# Changing a minibinder against a Frankia methyltransferase domain-containing protein

The surface this binder covers is largely hydrophobic, built from β-strands and neighboring loops, with aromatic and charged side chains around its edges. It belongs to a methyltransferase domain-containing protein from an unclassified Frankia, and the sequence shown may be a single domain.

Target: MTRQLHRSAVAEGLAVTAVEADAATFTVADPVPLVYAVFNTFFLLADRDVQSRFLAQAAKALGDGGSLVLETFVPRPGRLPDGAHPGMFPADSAVVVKQRSTERVVLFAATNTPTARTFDYHEIVLADGAPVRMYPGRMLYLWPEEIDALAAAAGLRLAYRWGDWDATAYDPNAARKHVSVYRR

The binder has 66 residues, arranged as three strands and a helix.

Starting design: MKVRKYRLKTKGGNDILLFLFKDDNGRTLAIFFFDKFFDEDDEEEIIEIAIERAKEILELLKKADE

The two are predicted to dock like this:
């Protein structure tokens, strides 16, 4: 039985609760004006049924005039001999700096498998004086119009699509990410 | 404003964080989903980023709607 996450609303301040819960089954007692997931978090729901149920639960949680806002990377079209669509880059691997501060670096080392639409990765933490820490993860990515189709099946319509958090118009030929606003 | 944090497990092995931002009456103002990867020492910074992002989203939506 999925725990009702809003039952912790009476707790004051910041509290951490570890729960065995499916992210796709969260509920809240009252409608909310905003549900948002940034930095590709929607793709961390690395199962298509989980992604669909998350959208259904977000739609259910939103009040009148409420918005679901997603920020995800755009799988880019590539030129393969057979015309296939690669992910963020052709079936290949990359390491990028995710975060850098005075005594700490976080690297994101990832492999894209376009045929599976998976992006398998490690976040690698290098902190001065500490052992290296590695955190594996997997993303199941989608093109923006495929997210729109899943959202529509959940009763959510695309209201806006931006290329960045400054509301710059989304350019489907160049954008590496999108910020998309969905409403019931 | 009060913040309630949950760690959620997903199929496929990823963990994610769920933040509930609440008013003084316990009503949920926003639901924020975020990557599990953050040091505990960074939680206050994550919450500040989430609040700033929510304000930016609401401002952008206000302008976009009119």
């Amino acid at each position: 039985m999925t725990r009702q996450l809003h039952r912790s609303a009476v707790a004051e301040g910041l509290a951490v609760t570890a729960v065995e819960a499916d992210a796709a089954t969260f509920t809240v007692a009252d409608p909310v004006p905003l549900v948002y997931a940034v930095f590709n978090t929607f793709f961390l729901l690395a199962d298509r049924d989980v992604q669909s149920r998350f959208l259904a639960q977000a739609a259910k949680a939103l009040g009148d005039g409420g918005s679901l806002v997603l920020e995800t990377f755009v799988p880019r079209p590539g030129r393969l001999p057979d015309g296939a669509h690669p992910g963020m880059f052709p079936a290949d691997s990359a390491v990028v700096v995710k975060q850098r501060s005075t005594e700490r670096v976080v690297l994101f080392a990832a492999t894209n498998t376009p045929t599976a639409r998976t992006f398998d990765y490690h976040e690698i933490v290098l902190a001065d004086g500490a052992p290296v820490r590695m955190y594996p993860g997997r993303m199941l990515y989608l093109w923006p119009e495929e997210i729109d189709a899943l959202a529509a099946a959940a009763g959510l319509r695309l209201a806006y699509r931006w290329g960045d958090w400054d509301a710059t118009a989304y350019d489907p030929n160049a954008a590496r990410k999108h910020v998309s606003v969905y409403r019931r | 404003m009060k913040v309630r944090k949950y760690r959620l497990k997903t199929k496929g092995g990823n963990d994610i964080l769920l933040f509930l931002f609440k008013d003084d009456n316990g009503r949920t103002l926003a639901i924020f989903f975020f990557d599990k990867f953050f040091d505990e020492d960074d939680e206050e910074e994550i919450i500040e980023i989430a609040i700033e992002r929510a304000k930016e989203i609401l401002e952008l939506l206000k302008k976009a709607d009119e």

Every structure and binding outcome here comes from computation, and none from experiment. Each candidate is made from the current lead, initially the starting design, and compared with it. Target residues are labeled as such, and all others are the binder's.

## Candidate 1: I57A

I57, on the helix, rests against target L34, Y36, V69 and W165. With alanine there, predicted affinity decreases, and the change is dropped. A57 reaches only target L34 and W165, so it probably leaves this hydrophobic patch underfilled.

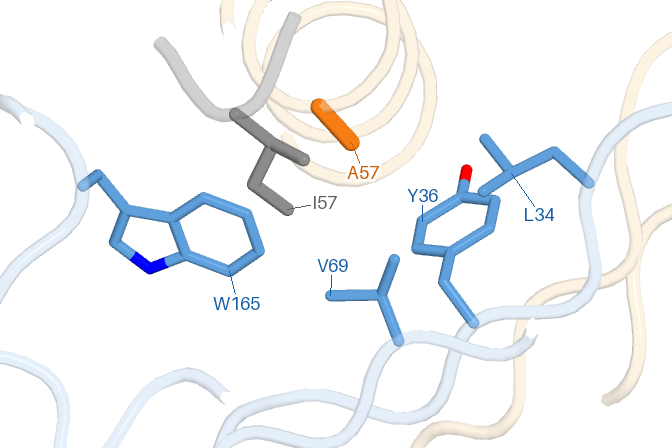
I57A, with the old side chain in gray, the new one in orange, and target L34, Y36, V69 and W165 in blue. Each close-up shows one of several predicted models, with close polar atoms joined by dashes; the text counts only contacts that most of the models share.

## Candidate 2: F34Q

F34, on the third strand, covers target V38 and F39. Glutamine is expected to hurt and is not kept. Q34 only grazes target T41, the binder shifts, and neighboring F32 and F33 lose some packing. A polar amide seems a poor substitute for a ring against these nonpolar residues.

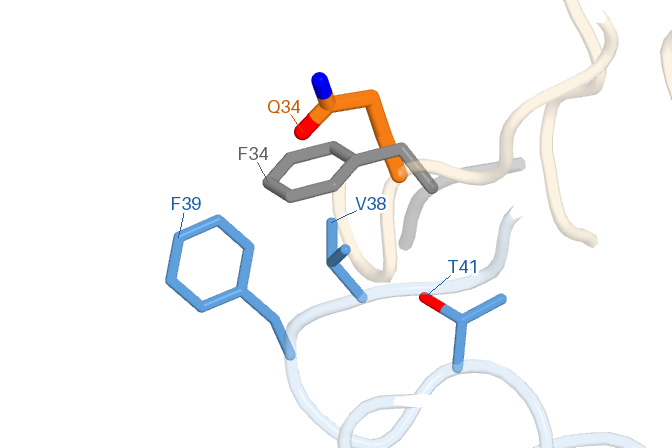
F34Q with target V38, F39 and T41.

## Candidate 3: K22L/D42G

Neither K22, on the second strand, nor D42, in a loop, touches the target consistently. Predicted affinity decreases when both change, so the starting design stays. The new residues make no lasting contact either, but the binder moves and K9 loses its backbone hydrogen bond to target A21. The contacts do not reveal which change is responsible.

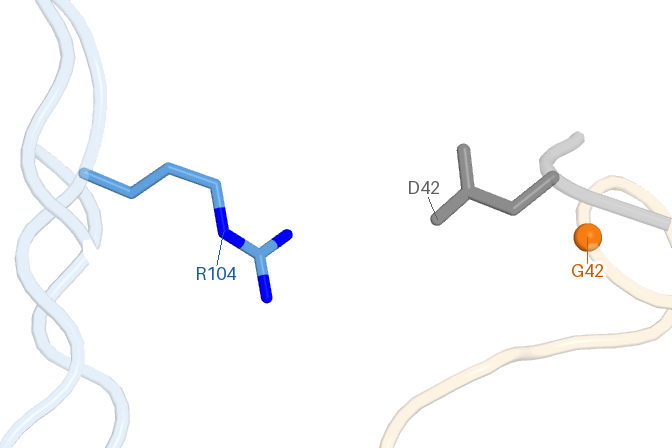
D42G with target R104.

## Candidate 4: K9R/F34S

K9, on the first strand, pairs its backbone with target A21, while F34 lies on target V38 and F39. Together the changes are expected to hurt, and both are discarded. R9 keeps the backbone bond and adds a salt bridge to target E20, but S34 merely brushes target T41. As with F34Q, losing the ring is the likely cost, and the salt bridge apparently cannot repay it.

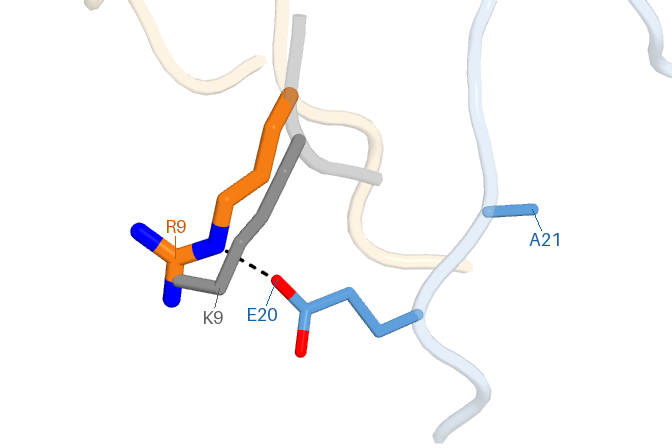
K9R with target E20 and A21.

## Candidate 5: K11S/D35P

Loop residue K11 touches target V50. D35, at the end of the third strand, contacts target L44 and sits near target E123. Predicted affinity increases, and this candidate becomes the current lead.

S11 lightly touches target A46 and D47, and P35 settles against target F39. F33 gains a backbone hydrogen bond to target V38, and N14 a hydrogen bond to target Y121. Proline removes a negative charge beside a target glutamate and restricts the backbone, either of which might help, though neither change is tested alone.

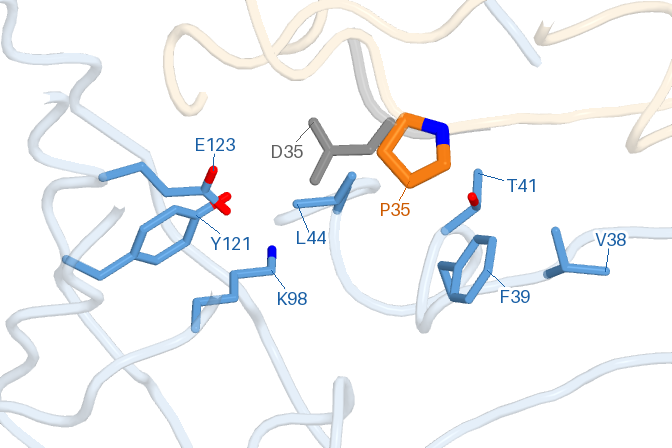
D35P with target residues including F39, L44 and E123.

## Candidate 6: Y6F/F33S

Y6, on the first strand, skims target T17 and V19. F33, on the third, nestles among target F26, V35, A37 and F54. Predicted affinity decreases sharply, and the pair is rejected. The binder shifts, F6 has no stable partner, and S33 retains only a backbone bond to target Y36. Emptying the hydrophobic pocket is the likeliest cause, although Y6F may contribute.

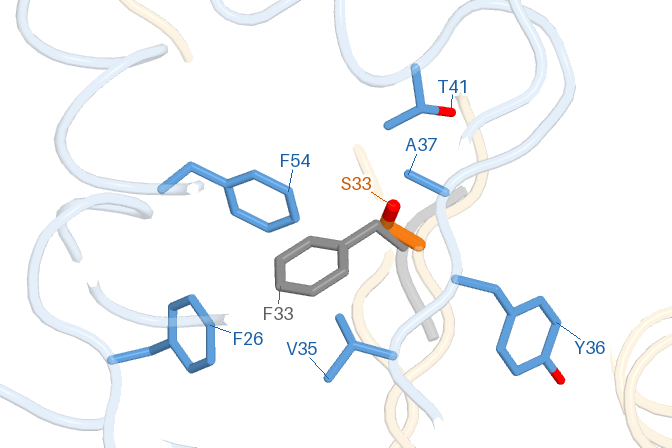
F33S with target residues including F26, V35, A37 and F54.

## Candidate 7: I31L

I31, on the third strand, contacts target F26, V28, V32 and V35, and its backbone pairs with target L34 and Y36. Leucine is expected to help and is carried forward. L31 has the same partners, while E44 now meets target H6 and A64 meets target W162. Moving the side chain's branch point may ease the fit, but the contacts alone do not explain the gain.

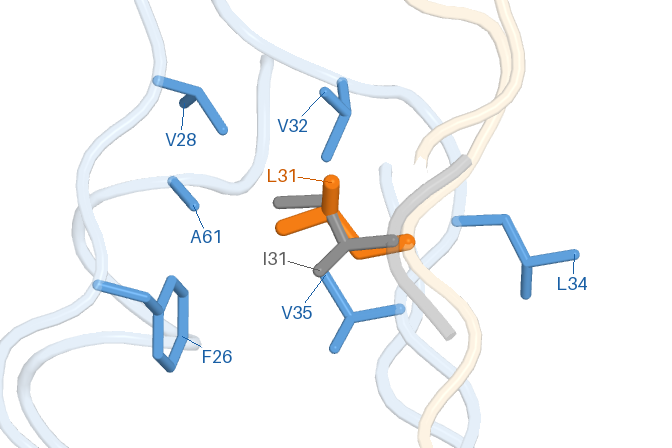
I31L with target residues including F26, V28, V32 and V35.

## Candidate 8: L29I

L29, early in the third strand, makes only glancing contact with target P33 and L34. With isoleucine, predicted affinity is about the same, so the current lead keeps leucine. I29 touches the same residues just as lightly, suggesting that a similar aliphatic side chain can do the same job.

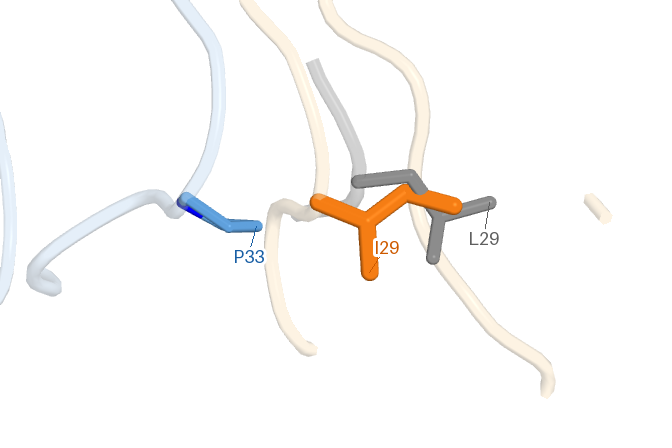
L29I with target P33.

## Candidate 9: L29F/E48W

L29 sits at the fringe of target P33 and L34. E48, on the helix, touches target T2 and H6 and hydrogen-bonds to that histidine. The two changes are expected to hurt badly, and neither is kept.

F29 grazes target L34 and Y36, while W48 lies against target A9, V10 and L14. The binder shifts, separating A30 from target L34 and L31 from target V28. The added bulk may disturb the central strand's fit.

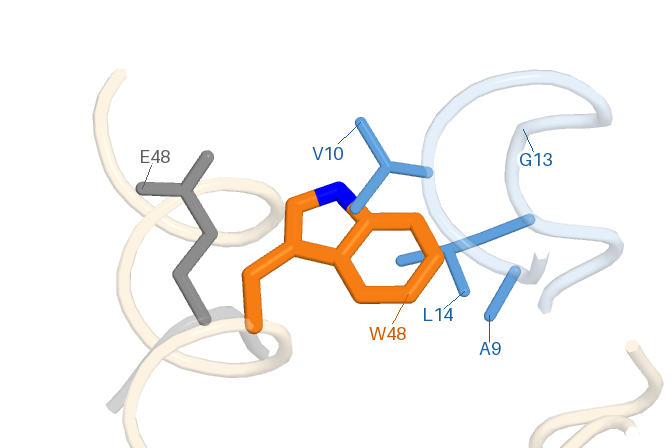
E48W with target A9, V10, G13 and L14, the old binder overlaid on the new pose.

## Candidate 10: F32E

F32, on the third strand, lies across target Y36 and V38. Glutamate leaves predicted affinity essentially unchanged and is not adopted. E32 still contacts both residues and adds a hydrogen bond to target Y36, which may offset the loss of the ring.

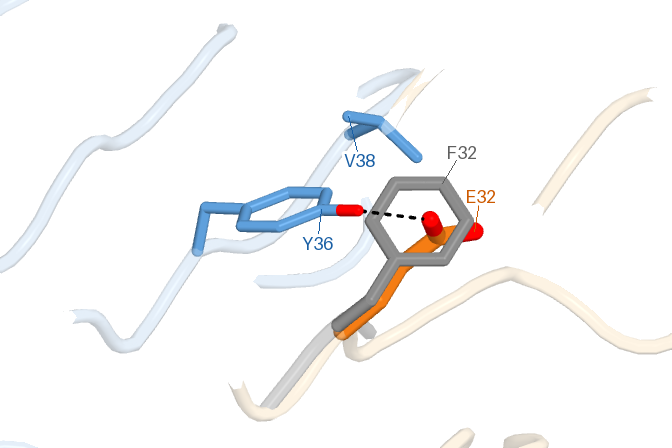
F32E with target Y36 and V38.

## Candidate 11: E44K

E44, near the start of the helix, touches target H6. Reversing its charge is expected to help, and E44K joins the current lead. K44 has no persistent target contact, while P35 picks up target L44. These contacts offer no clear explanation, though lysine might relieve repulsion within this very acidic stretch of the binder.

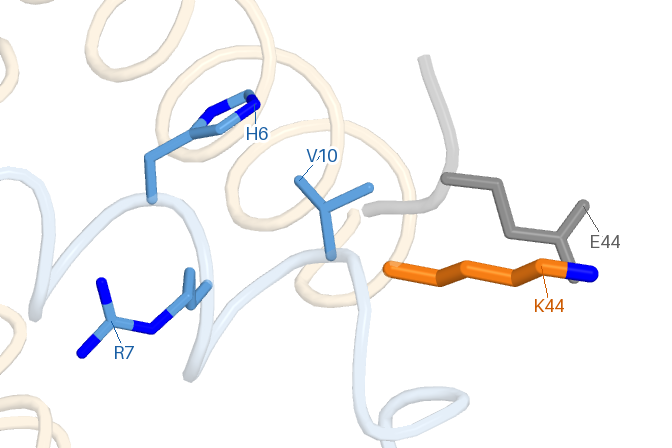
E44K with target H6, R7 and V10.

## Candidate 12: L29F/K55L

L29 brushes target P33 and L34, and K55, on the helix, has no regular target partner. Predicted affinity decreases greatly, so the current lead stands. Contacts at the changed positions look much as before, yet loop residue F38 loses target V106, E123 and V125. The effect seems indirect. Both candidates containing L29F fare poorly, but neither isolates it.

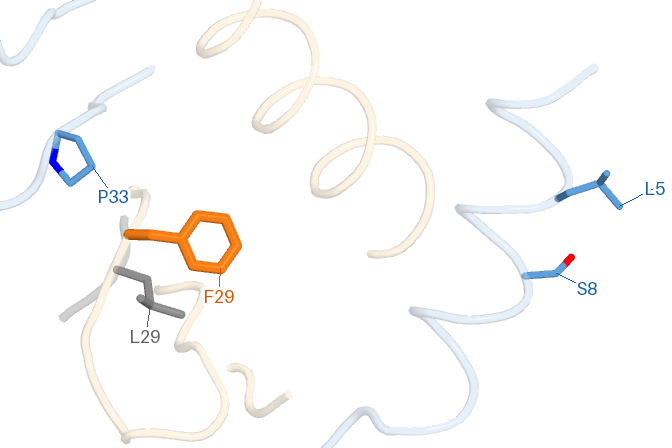
L29F with target L5, S8 and P33.

## Candidate 13: L29Q

Here L29, at the edge of target P33 and L34, becomes glutamine. This is expected to hurt severely and is dropped. Q29 faintly touches target V32, P33 and L34, and little else changes, so the contacts leave the size of the loss unexplained. Since isoleucine is tolerated, the position may need a medium-sized aliphatic group, perhaps to support the binder's own fold.

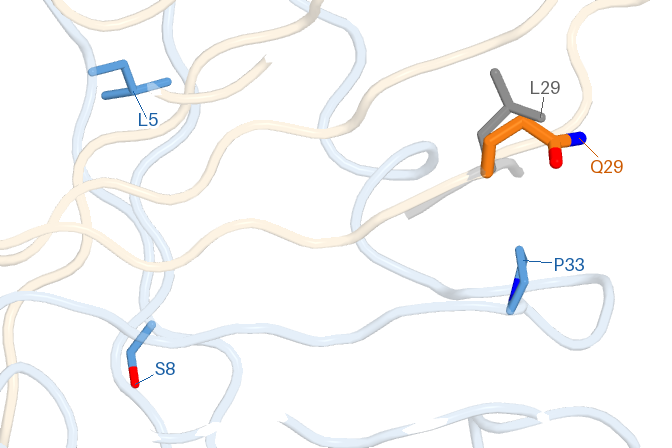
L29Q with target L5, S8 and P33.

## Candidate 14: K5L

In the current lead, K5 on the first strand forms a backbone hydrogen bond with target V19. Predicted affinity decreases steeply with leucine, and lysine stays. L5 leans on target V16 but loses the backbone bond, suggesting that the new hydrophobic contact comes at the expense of strand pairing.

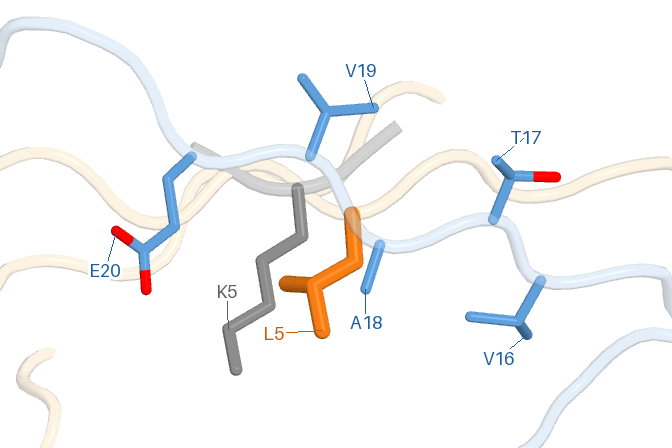
K5L with target V16, T17, A18, V19 and E20.

## Candidate 15: A30L

A30, on the third strand, sets its methyl group against target L34. Leucine is expected to hurt considerably and is rejected. L30 reaches target Y36 as well, but the binder moves, N14 loses its bond to target Y121, and F38 leaves target V106 and E123. There is probably too little room for the larger side chain.

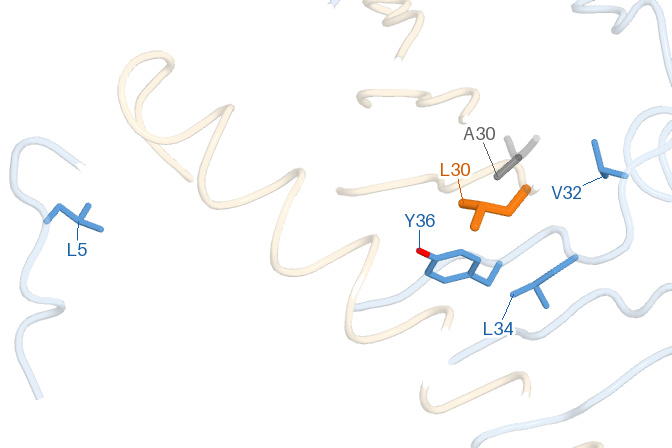
A30L with target L5, V32, L34 and Y36.

## Candidate 16: K5L/I51R

K5 pairs with target V19, and I51, on the helix, just reaches target V10 and Y36. Predicted affinity decreases by a wide margin, and both changes are set aside. In the shifted complex, L5 contacts target V16 and bonds to the backbone of target A15 and T17, while R51 finds no lasting partner. D39 also loses its salt bridge to target R104. Given its effect alone, K5L could account for the result.

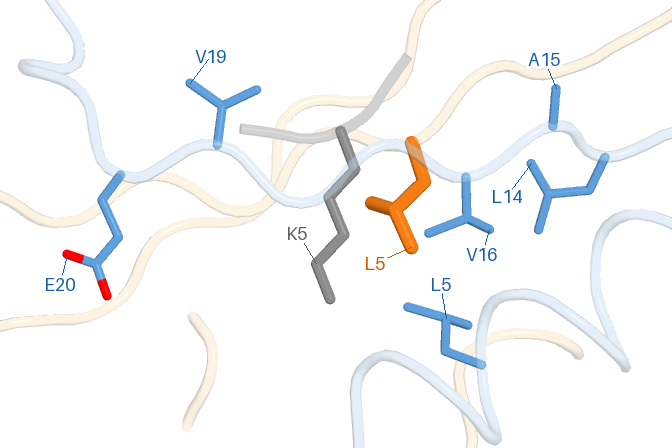
K5L with target residues including A15, V16 and V19.

## Candidate 17: I57Q/D65E

I57 sits among target L34, Y36, V69 and W165. Near the helix's end, D65 rests on and hydrogen-bonds to target Y160, and forms a salt bridge with target R183. The pair is expected to hurt greatly and is not kept.

Q57 retains only target Y36 and W165, and E65 only the salt bridge. Both changes may matter, and the reduced packing at position 57 recalls I57A.

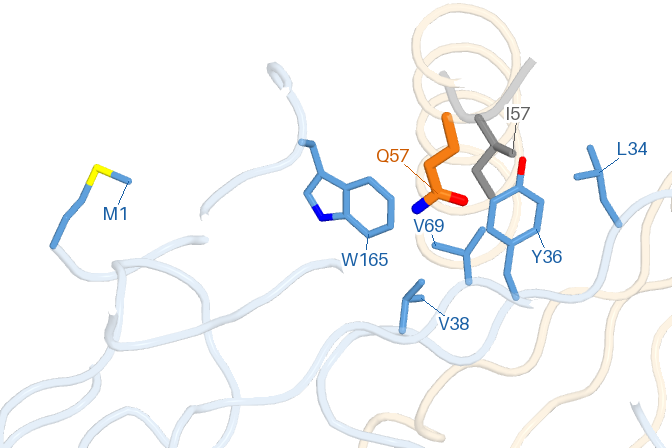
I57Q with target residues including L34, Y36, V69 and W165.

## The final design: K11S/I31L/D35P/E44K

The best design overall is candidate 11. Its predicted affinity is far higher than that of the starting design, and its interface is modeled with confidence.

Final design: MKVRKYRLKTSGGNDILLFLFKDDNGRTLALFFFPKFFDEDDEKEIIEIAIERAKEILELLKKADE

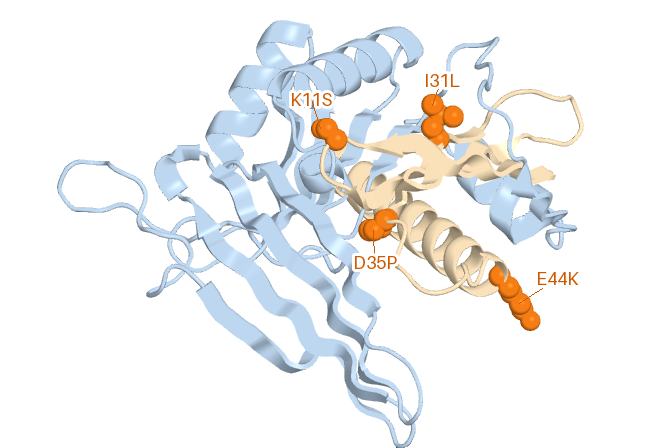
The final complex, with the target in pale blue, the binder in pale orange, and side chains that differ from the start as orange spheres.

## What this target wants from a binder

The predictions favor a third strand whose backbone pairs with target L34, Y36 and V38. Along it, they prefer a small alanine at 30, leucine at 31, phenylalanine at 33 facing target V35, A37 and F54, and phenylalanine at 34 over target V38 and F39. Position 32 accepts either phenylalanine or glutamate. Proline at 35 with serine at 11 is favored over the original charged pair.

On the helix, the predictions favor a substantial hydrophobic side chain at 57, against target L34, Y36, V69 and W165, and lysine over glutamate at 44. In the final model, F38 covers the patch around target V106 and Y135, while D39 and D65 form salt bridges with target R104 and R183.

The predictions argue against small or polar replacements at 33, 34 and 57, extra bulk at 30, and leucine at 5. They also favor keeping leucine or isoleucine at 29, even though that position hardly meets the target.